# Mutating a nanobody against a reverse transcriptase zinc-binding domain-containing protein

The target was a reverse transcriptase zinc-binding domain-containing protein from Paniceae, or possibly one domain of it: MSRQWPCNPVCSLCNQEQETAAHLVLHCSFARQVWERMEEWTQQLVRLPENGIEIVDWWQKELVQLPKKTRKLKAAMMMYCAWNLLKERNRRVFEQKIKNPAEVMQEIKLEVDTRKLACGGPEFS

The starting binder was a 115-residue nanobody: QVQLVESGGGLVQAGGSLRLSCAASGFTSIPLIMAWYRQAPGKEREWVAAIFVFLDSTKYADSVKGRFTISRDNAKNTVYLQMNSLKPEDTAVYYCYVMSNRMYWGQGTQVTVSA

Predicted complex (target, then binder):
Amino acid sequence: MSRQWPCNPVCSLCNQEQETAAHLVLHCSFARQVWERMEEWTQQLVRLPENGIEIVDWWQKELVQLPKKTRKLKAAMMMYCAWNLLKERNRRVFEQKIKNPAEVMQEIKLEVDTRKLACGGPEFS
Amino acid sequence: QVQLVESGGGLVQAGGSLRLSCAASGFTSIPLIMAWYRQAPGKEREWVAAIFVFLDSTKYADSVKGRFTISRDNAKNTVYLQMNSLKPEDTAVYYCYVMSNRMYWGQGTQVTVSA
Repeated sequence: MSRQWPCNPVCSLCNQEQETAAHLVLHCSFARQVWERMEEWTQQLVRLPENGIEIVDWWQKELVQLPKKTRKLKAAMMMYCAWNLLKERNRRVFEQKIKNPAEVMQEIKLEVDTRKLACGGPEFS
Repeated sequence: QVQLVESGGGLVQAGGSLRLSCAASGFTSIPLIMAWYRQAPGKEREWVAAIFVFLDSTKYADSVKGRFTISRDNAKNTVYLQMNSLKPEDTAVYYCYVMSNRMYWGQGTQVTVSA
């Protein structure tokens, strides 16, 4: 009889819950610390994800009925944060290297600054 | 069921080109990120290129900038990696990666660049 393993591995960011995409990106305690920093840095443009929401529902809900310019800006910030959480997860899994939430936030800020130079993005302090 | 099928790998001499394809099927949610990763023998898996679907924008690892191009055909649910000016250092198994409501990996396709 095959050995019983959890359906999903434990999340490498928080080491506390089973990993799903929604957990990793939105609901993990590590992820929430990064989203809290994003919320503060973007002056509430990006908001801490609602508990239990699925990624596609979250994406649609946060971006509905916004002016086109605001929607593009907010979507970019949400995607950079999600991408950097994914990169950190993969760094831990494949490279066995770790950044804390503040370091992940710094990477997000660097990516936003680089995008701003190319595309005229937002300026946050 | 979600399936990611890579193709286009093979053996090529240095300076040559290959185009990788990843056909994605079975998705019920719109992809957020589509990407290529690679793993060389004895090394850790690393990202190569990514497309941020809602931003219609791309990012590349420094080691491949100017040589590789990621693109997609949303109508066919396919992502491509055009690899030019290939080097022996590009030898690896290349993996398609898609994030939507879950994270999905392809089985990989071998790329071998001979000197």

The site was largely helical. Binder CDR1 and CDR2 covered a hydrophobic surface that included target I55, W59, M79, Y80 and W83. CDR3 reached target A21, L24, V25 and L86, while framework residues met target W83, N90, F94 and E95. Numbering runs sequentially along each chain and follows no antibody scheme.

All structures and binding effects here were computed, and only experiments could confirm them. Each step was compared with the template, meaning the best design up to that point.

## Step 1: M103E

The M103E variant showed poorer predicted binding and was set aside. In CDR3, binder M103 had rested against target E19, A21, L24 and L86. The variant could not be placed reliably, so its contacts were unknown, but a negative charge probably suited neither the nonpolar residues nor the acidic E19.

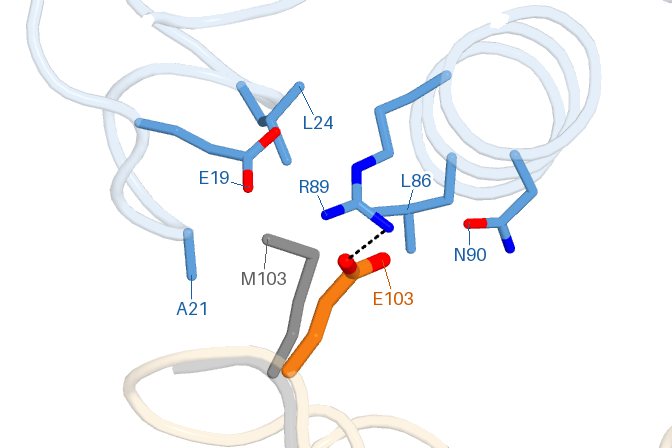
M103E near target E19, A21, L24 and L86, with the old side chain in gray, the new one in orange and target residues in blue. Throughout, dashed lines are the polar contacts of just the one model drawn; the discussion ignores those that don't recur across predictions.

## Step 2: S57D

With S57D, the binder was predicted to hold the target far more firmly, and this variant became the template. Binder S57, in CDR2, had lacked a stable partner, whereas aspartate formed a hydrogen bond to target Y80. A carboxylate is a good acceptor for a tyrosine hydroxyl, which may explain the gain. Elsewhere, binder A35 met target W83, and target N90 gained a hydrogen bond from binder Y97 and contact with binder W105.

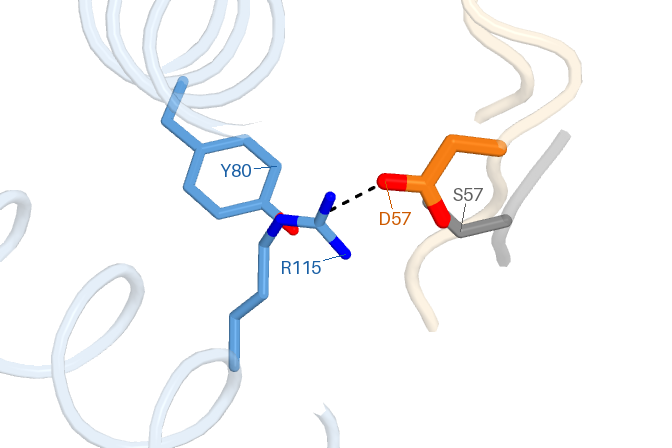
S57D with target Y80 and R115.

## Step 3: F52N and L55I

Following F52N and L55I, computed affinity fell sharply, so the template was retained. In CDR2, binder F52 had covered target M79, Y80 and W83, and binder L55 had touched target W59, A75, A76 and M79. No dependable pose emerged. A polar asparagine on that greasy surface was a plausible cause, although neither mutation was tested alone.

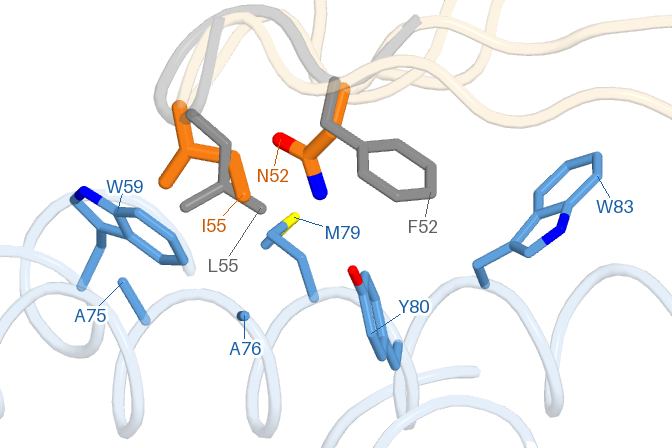
F52N and L55I, laid onto the earlier design's pose, with target W59, M79, Y80 and W83.

## Step 4: A35Y

The binder carrying A35Y fell far short of the template in predicted binding and was dropped. Binder A35, in CDR1, had fitted its methyl group against target W83. Tyrosine may have been too bulky for that space, though the variant's placement was too uncertain to confirm this.

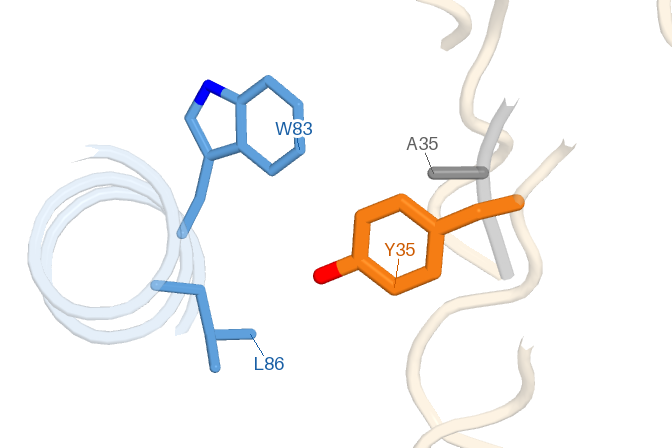
A35Y beside target W83 and L86.

## Step 5: F54L and S100H

The F54L and S100H mutations severely compromised modelled affinity and were not kept. At binder position 54 in CDR2, leucine still met target W59. In CDR3, binder S100 had grazed target A21, and histidine grazed target I55 as well. Binder I33 lost target L86, binder K59 lost target E111, and binder Y97 lost its hydrogen bond to target N90. An aromatic ring may suit target W59 better than leucine does, but the two mutations could not be separated.

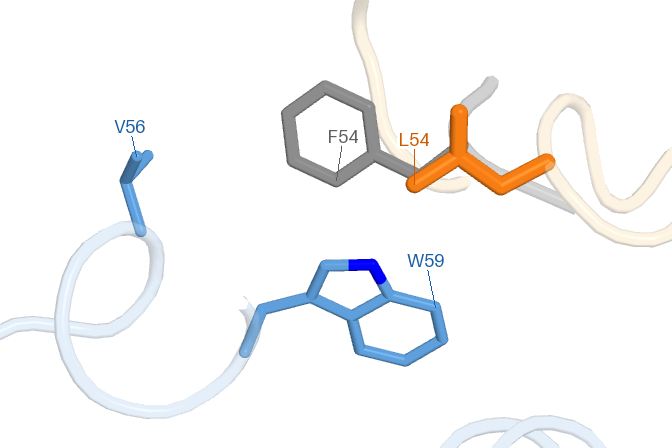
F54L with target V56 and W59.

## Step 6: L32K and L55F

When L32K and L55F were made, predicted recognition deteriorated greatly, and the template stood. Binder L32, in CDR1, had leaned on target I55, while binder L55 had sat among target W59, A75, A76 and M79. The variant had no trustworthy pose. A charge at the first hydrophobic contact, crowding at the second, or both could have been responsible.

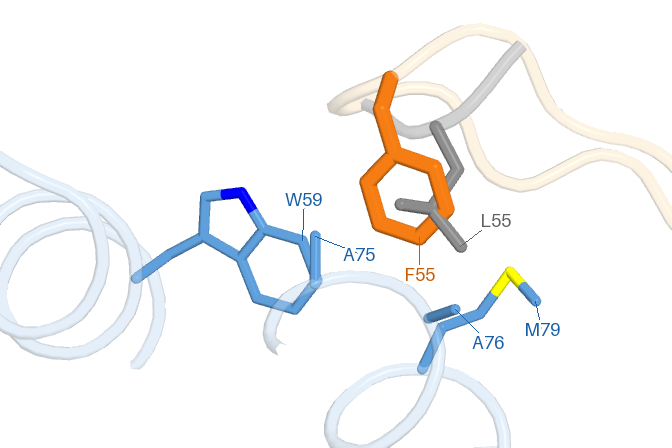
L55F among target W59, A75, A76 and M79.

## Step 7: S100M

The S100M variant showed poorer computed binding and was discarded. Binder S100 had only brushed target A21, and the longer methionine did no more than brush target A21 and I55. These contacts did not explain the loss.

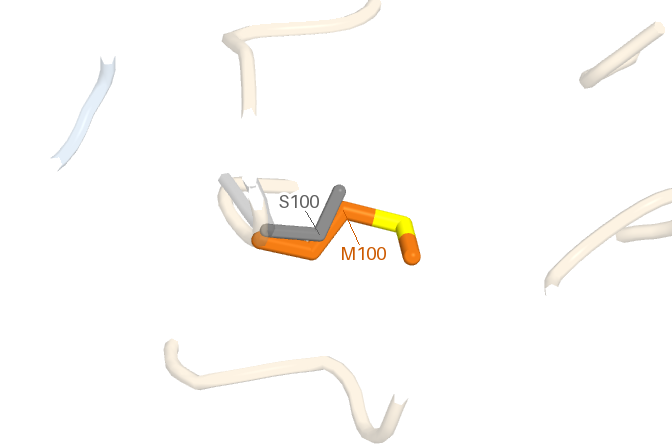
S100M, with no target residue close enough to be drawn.

## Step 8: F54I and Y97W

With F54I and Y97W, the binder was expected to hold the target much less firmly, so neither was adopted. Isoleucine kept the contact with target W59. In CDR3, tryptophan exchanged the hydrogen bond to target N90 for packing against target W83 and L86. Binder M99 traded target A21 for target I55, and binder I33 and K59 lost target L86 and E111, respectively. The larger ring at 97 or the missing ring at 54 may have disturbed the fit.

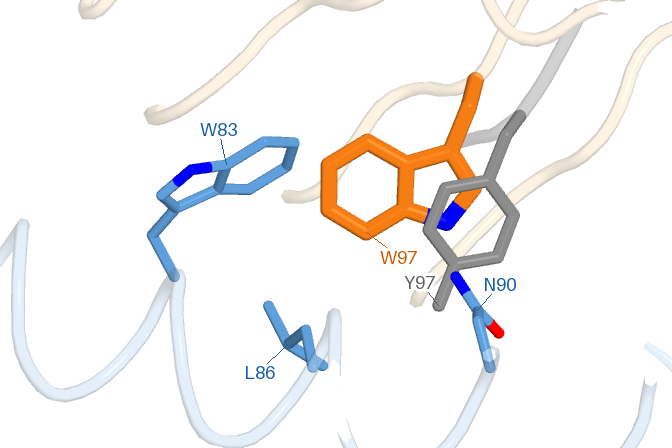
Y97W near target W83, L86 and N90.

## Step 9: L55M and R102H

Predicted affinity decreased steeply after L55M and R102H, leaving the template in place. Methionine kept leucine's partners, target W59, A75, A76 and M79. In CDR3, binder R102 had hydrogen-bonded to target N8, whereas histidine merely skimmed target A21. Binder I33, K59 and Y97 lost the same contacts as in step 5. Histidine's shorter reach may have mattered, but so may methionine's flexibility.

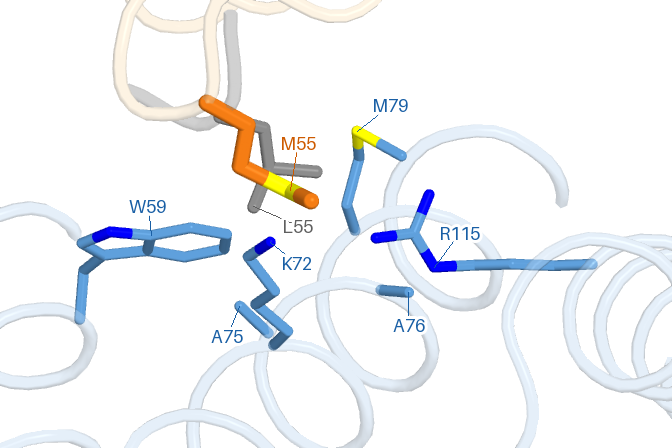
L55M with target W59, A75, A76 and M79.

## Step 10: F52L

The binder carrying F52L outperformed the template in predicted binding and replaced it, with S57D retained. Leucine touched target M79, Y80 and W83, just as phenylalanine had. Around it, binder F54 gained target M79, binder L55 gained target Y80, and binder K59 gained target W83. Packing was lost between binder A35, K59 and R102 and target W83, E111 and N8, respectively. A smaller hydrophobic side chain perhaps let the rest of CDR2 settle closer to the helix.

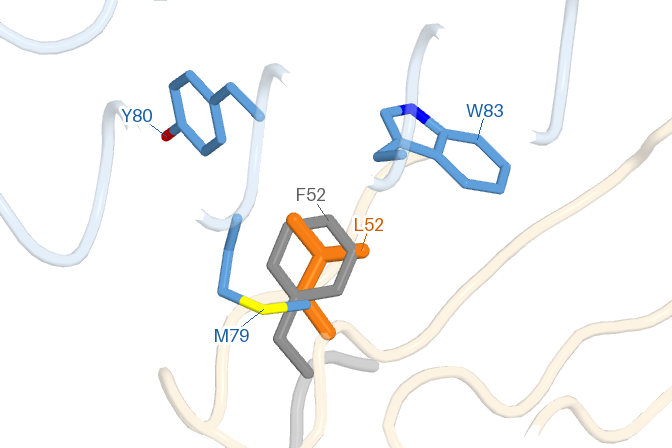
F52L against target M79, Y80 and W83.

## Step 11: L52F and F54K

The L52F and F54K mutations greatly compromised computed affinity and were rejected. L52F undid the previous step while keeping contact with target M79, Y80 and W83. Binder F54 had spanned target I55, W59 and M79, but lysine reached only W59. The pose shifted, and among other changes binder L55 lost its packing, and binder K59 its hydrogen bond, with target Y80. A charge on this nonpolar patch probably added to the cost of the reversal.

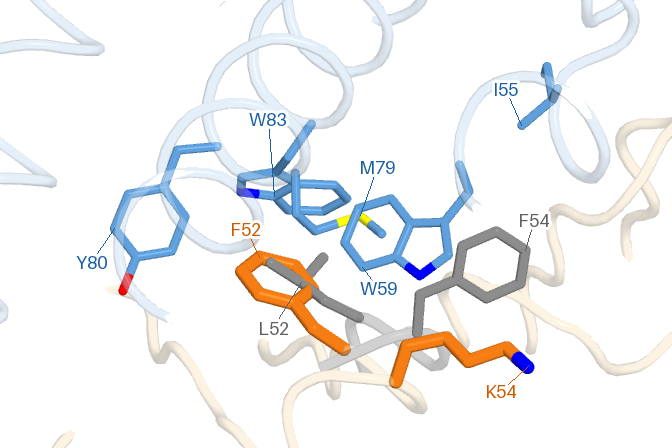
L52F and F54K with target I55, W59, M79, Y80 and W83.

## Step 12: F54Y

Once F54Y was made, modelled recognition deteriorated markedly, so phenylalanine stayed. Tyrosine retained target W59 and M79 but lost target I55. Binder L55 and M103 also parted from target W59 and A21, respectively, and binder Y97 lost its hydrogen bond. Since only a hydroxyl had been added, this patch seemed to tolerate little extra length or polarity.

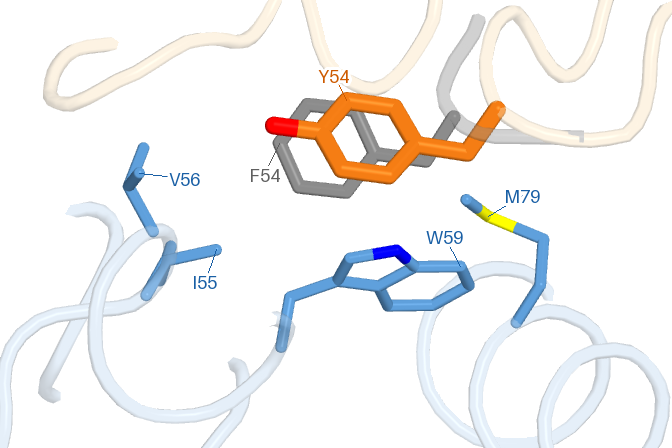
F54Y beside target I55, V56, W59 and M79.

## Step 13: M103N

The M103N variant showed far poorer predicted binding and was not carried forward. Binder M103 had lain against target E19, A21 and L24. Asparagine replaced that packing with a hydrogen bond to target E19, while binder Y97 lost its bond to target N90. Together with M103E, this suggested that a polar group could not make up for methionine's nonpolar surface.

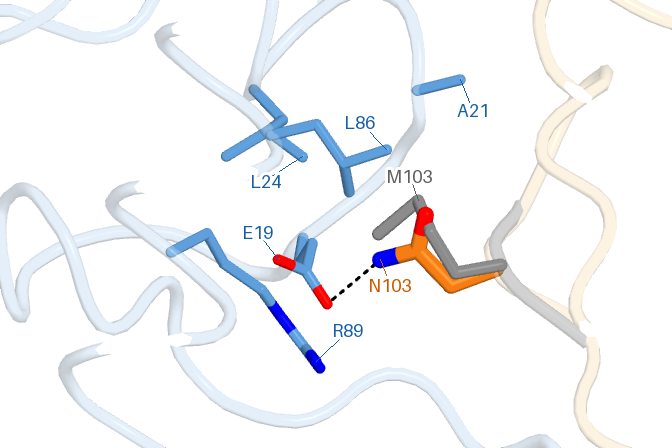
M103N near target E19, A21 and L24.

## Step 14: I33L

With I33L, the modelled binder held the target far less firmly, and the template was unchanged. In CDR1, binder I33 had bridged target M79, W83 and L86, and leucine gave up M79. Binder W47, L55 and K59 also lost target K87, W59 and W83, respectively. The two side chains are isomers, so the position of the branch probably mattered.

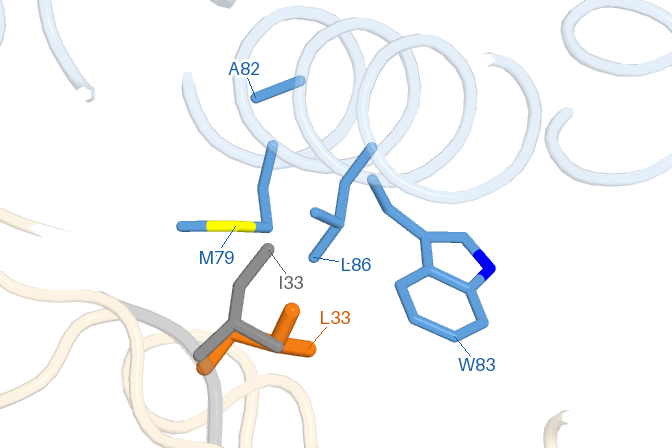
I33L with target M79, A82, W83 and L86.

## Step 15: P31I and L52F

Following P31I and L52F, expected affinity dropped far below the template's, and both were discarded. Neither proline nor isoleucine at binder position 31 in CDR1 made lasting target contact, and position 52 kept its partners. Binder A35 and M103 regained target W83 and L86, but binder I33, F54 and L55 lost target L86, M79 and W59, respectively. Beyond the cost of reversing step 10, removing proline may have loosened the loop.

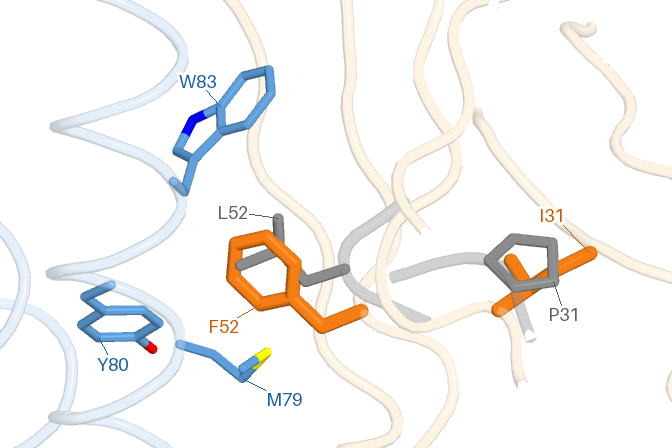
P31I and L52F with target M79, Y80 and W83.

## Step 16: M99L

The binder carrying M99L underperformed the template in computed binding and was dropped. In CDR3, binder M99 had reached target A21, V25 and L86, whereas leucine missed V25. Binder K59 and Y97 lost their hydrogen bonds, and binder M103 lost target L24. Methionine's longer, unbranched chain apparently fitted this surface better.

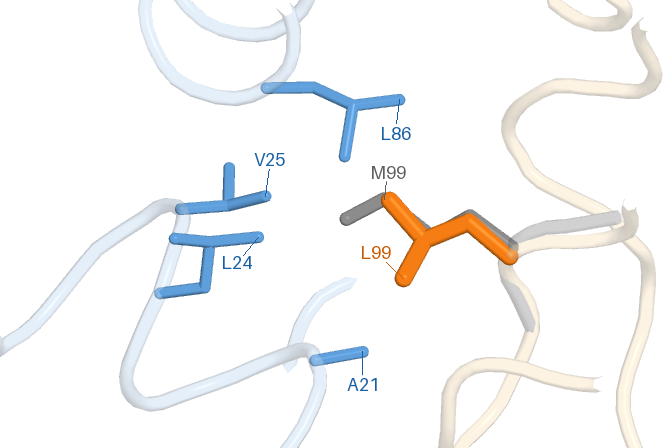
M99L among target A21, L24, V25 and L86.

## Step 17: L55V and Y97F

The L55V and Y97F mutations boosted predicted affinity, and both entered the template. Valine kept target W59, A75 and M79 while releasing A76 and Y80. Phenylalanine stayed on target L86 but gave up target N90, including the hydrogen bond, and binder M103 lost target A21. These losses did not explain the gain, and neither mutation could be credited alone. The hydrogen bond from binder Y97, absent in several poorer variants, was evidently dispensable here.

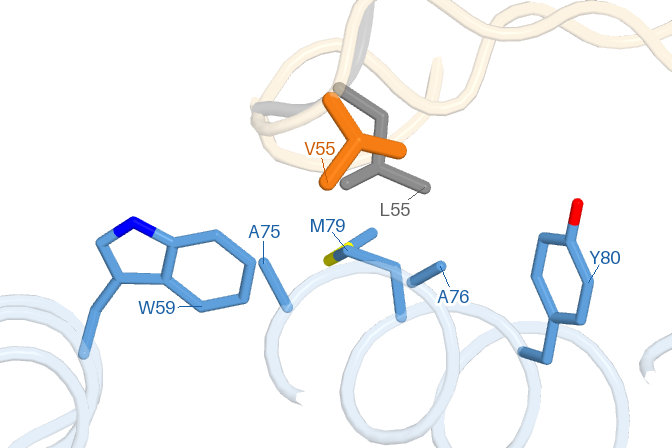
L55V with target W59, A75, A76, M79 and Y80.

## Step 18: F54N and K59F

When F54N and K59F were made, computed recognition deteriorated severely, and neither was kept. Asparagine retained target W59 but lost target I55 and M79. At binder position 59 in CDR2, phenylalanine still touched target Y80, W83 and E111, but could not form lysine's salt bridge to E111. Binder D57 gained a salt bridge to target R115, while binder I33 lost target M79. Either the lost ring at 54 or the lost charge at 59 could have contributed.

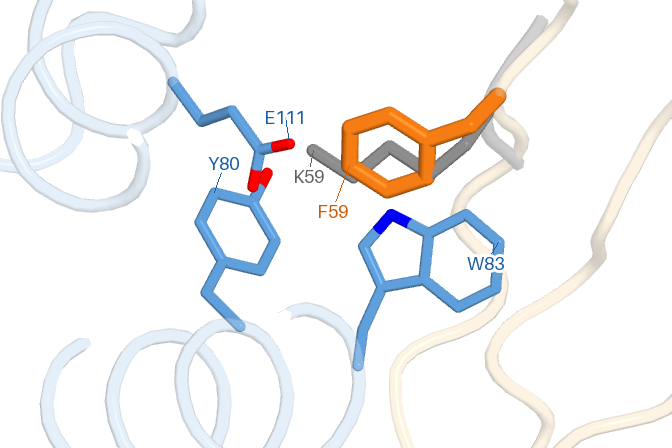
K59F near target Y80, W83 and E111.

## The design with F52L, L55V, S57D and Y97F

The best design came from step 17 and was predicted to bind far better than the starting nanobody, with a confidently modelled interface.

Its sequence was: QVQLVESGGGLVQAGGSLRLSCAASGFTSIPLIMAWYRQAPGKEREWVAAILVFVDDTKYADSVKGRFTISRDNAKNTVYLQMNSLKPEDTAVYYCFVMSNRMYWGQGTQVTVSA

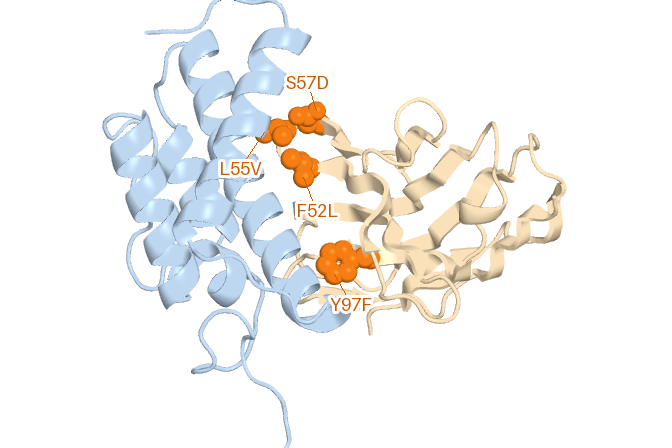
The whole final complex, with the target in pale blue, the binder in pale orange and the F52L, L55V, S57D and Y97F side chains as orange spheres.

## What this target wanted from a binder

The predictions favored closely fitted hydrophobic side chains over target I55, W59, M79, Y80 and W83. In the binder, that meant isoleucine at 33, leucine at 52, phenylalanine at 54 and a small residue at 35. Methionines at binder 99 and 103 suited the surface around target A21, L24 and V25. Binder V55 and F97 were favored as a pair.

Among polar contacts, the clearest predicted gain came from binder D57 bonding to target Y80. The final model also paired binder K59 with target E111, binder Y37 with target N90, and the backbones of binder N101 and target A21, although none was tested in isolation.

The predictions argued against polar residues at binder 103, a large ring at 35 and methionine at 100, and every variant that replaced binder F54 fared much worse. Even I33L, F54Y and M99L lowered computed affinity, so on this surface a chemically similar side chain was no guarantee of a similar fit.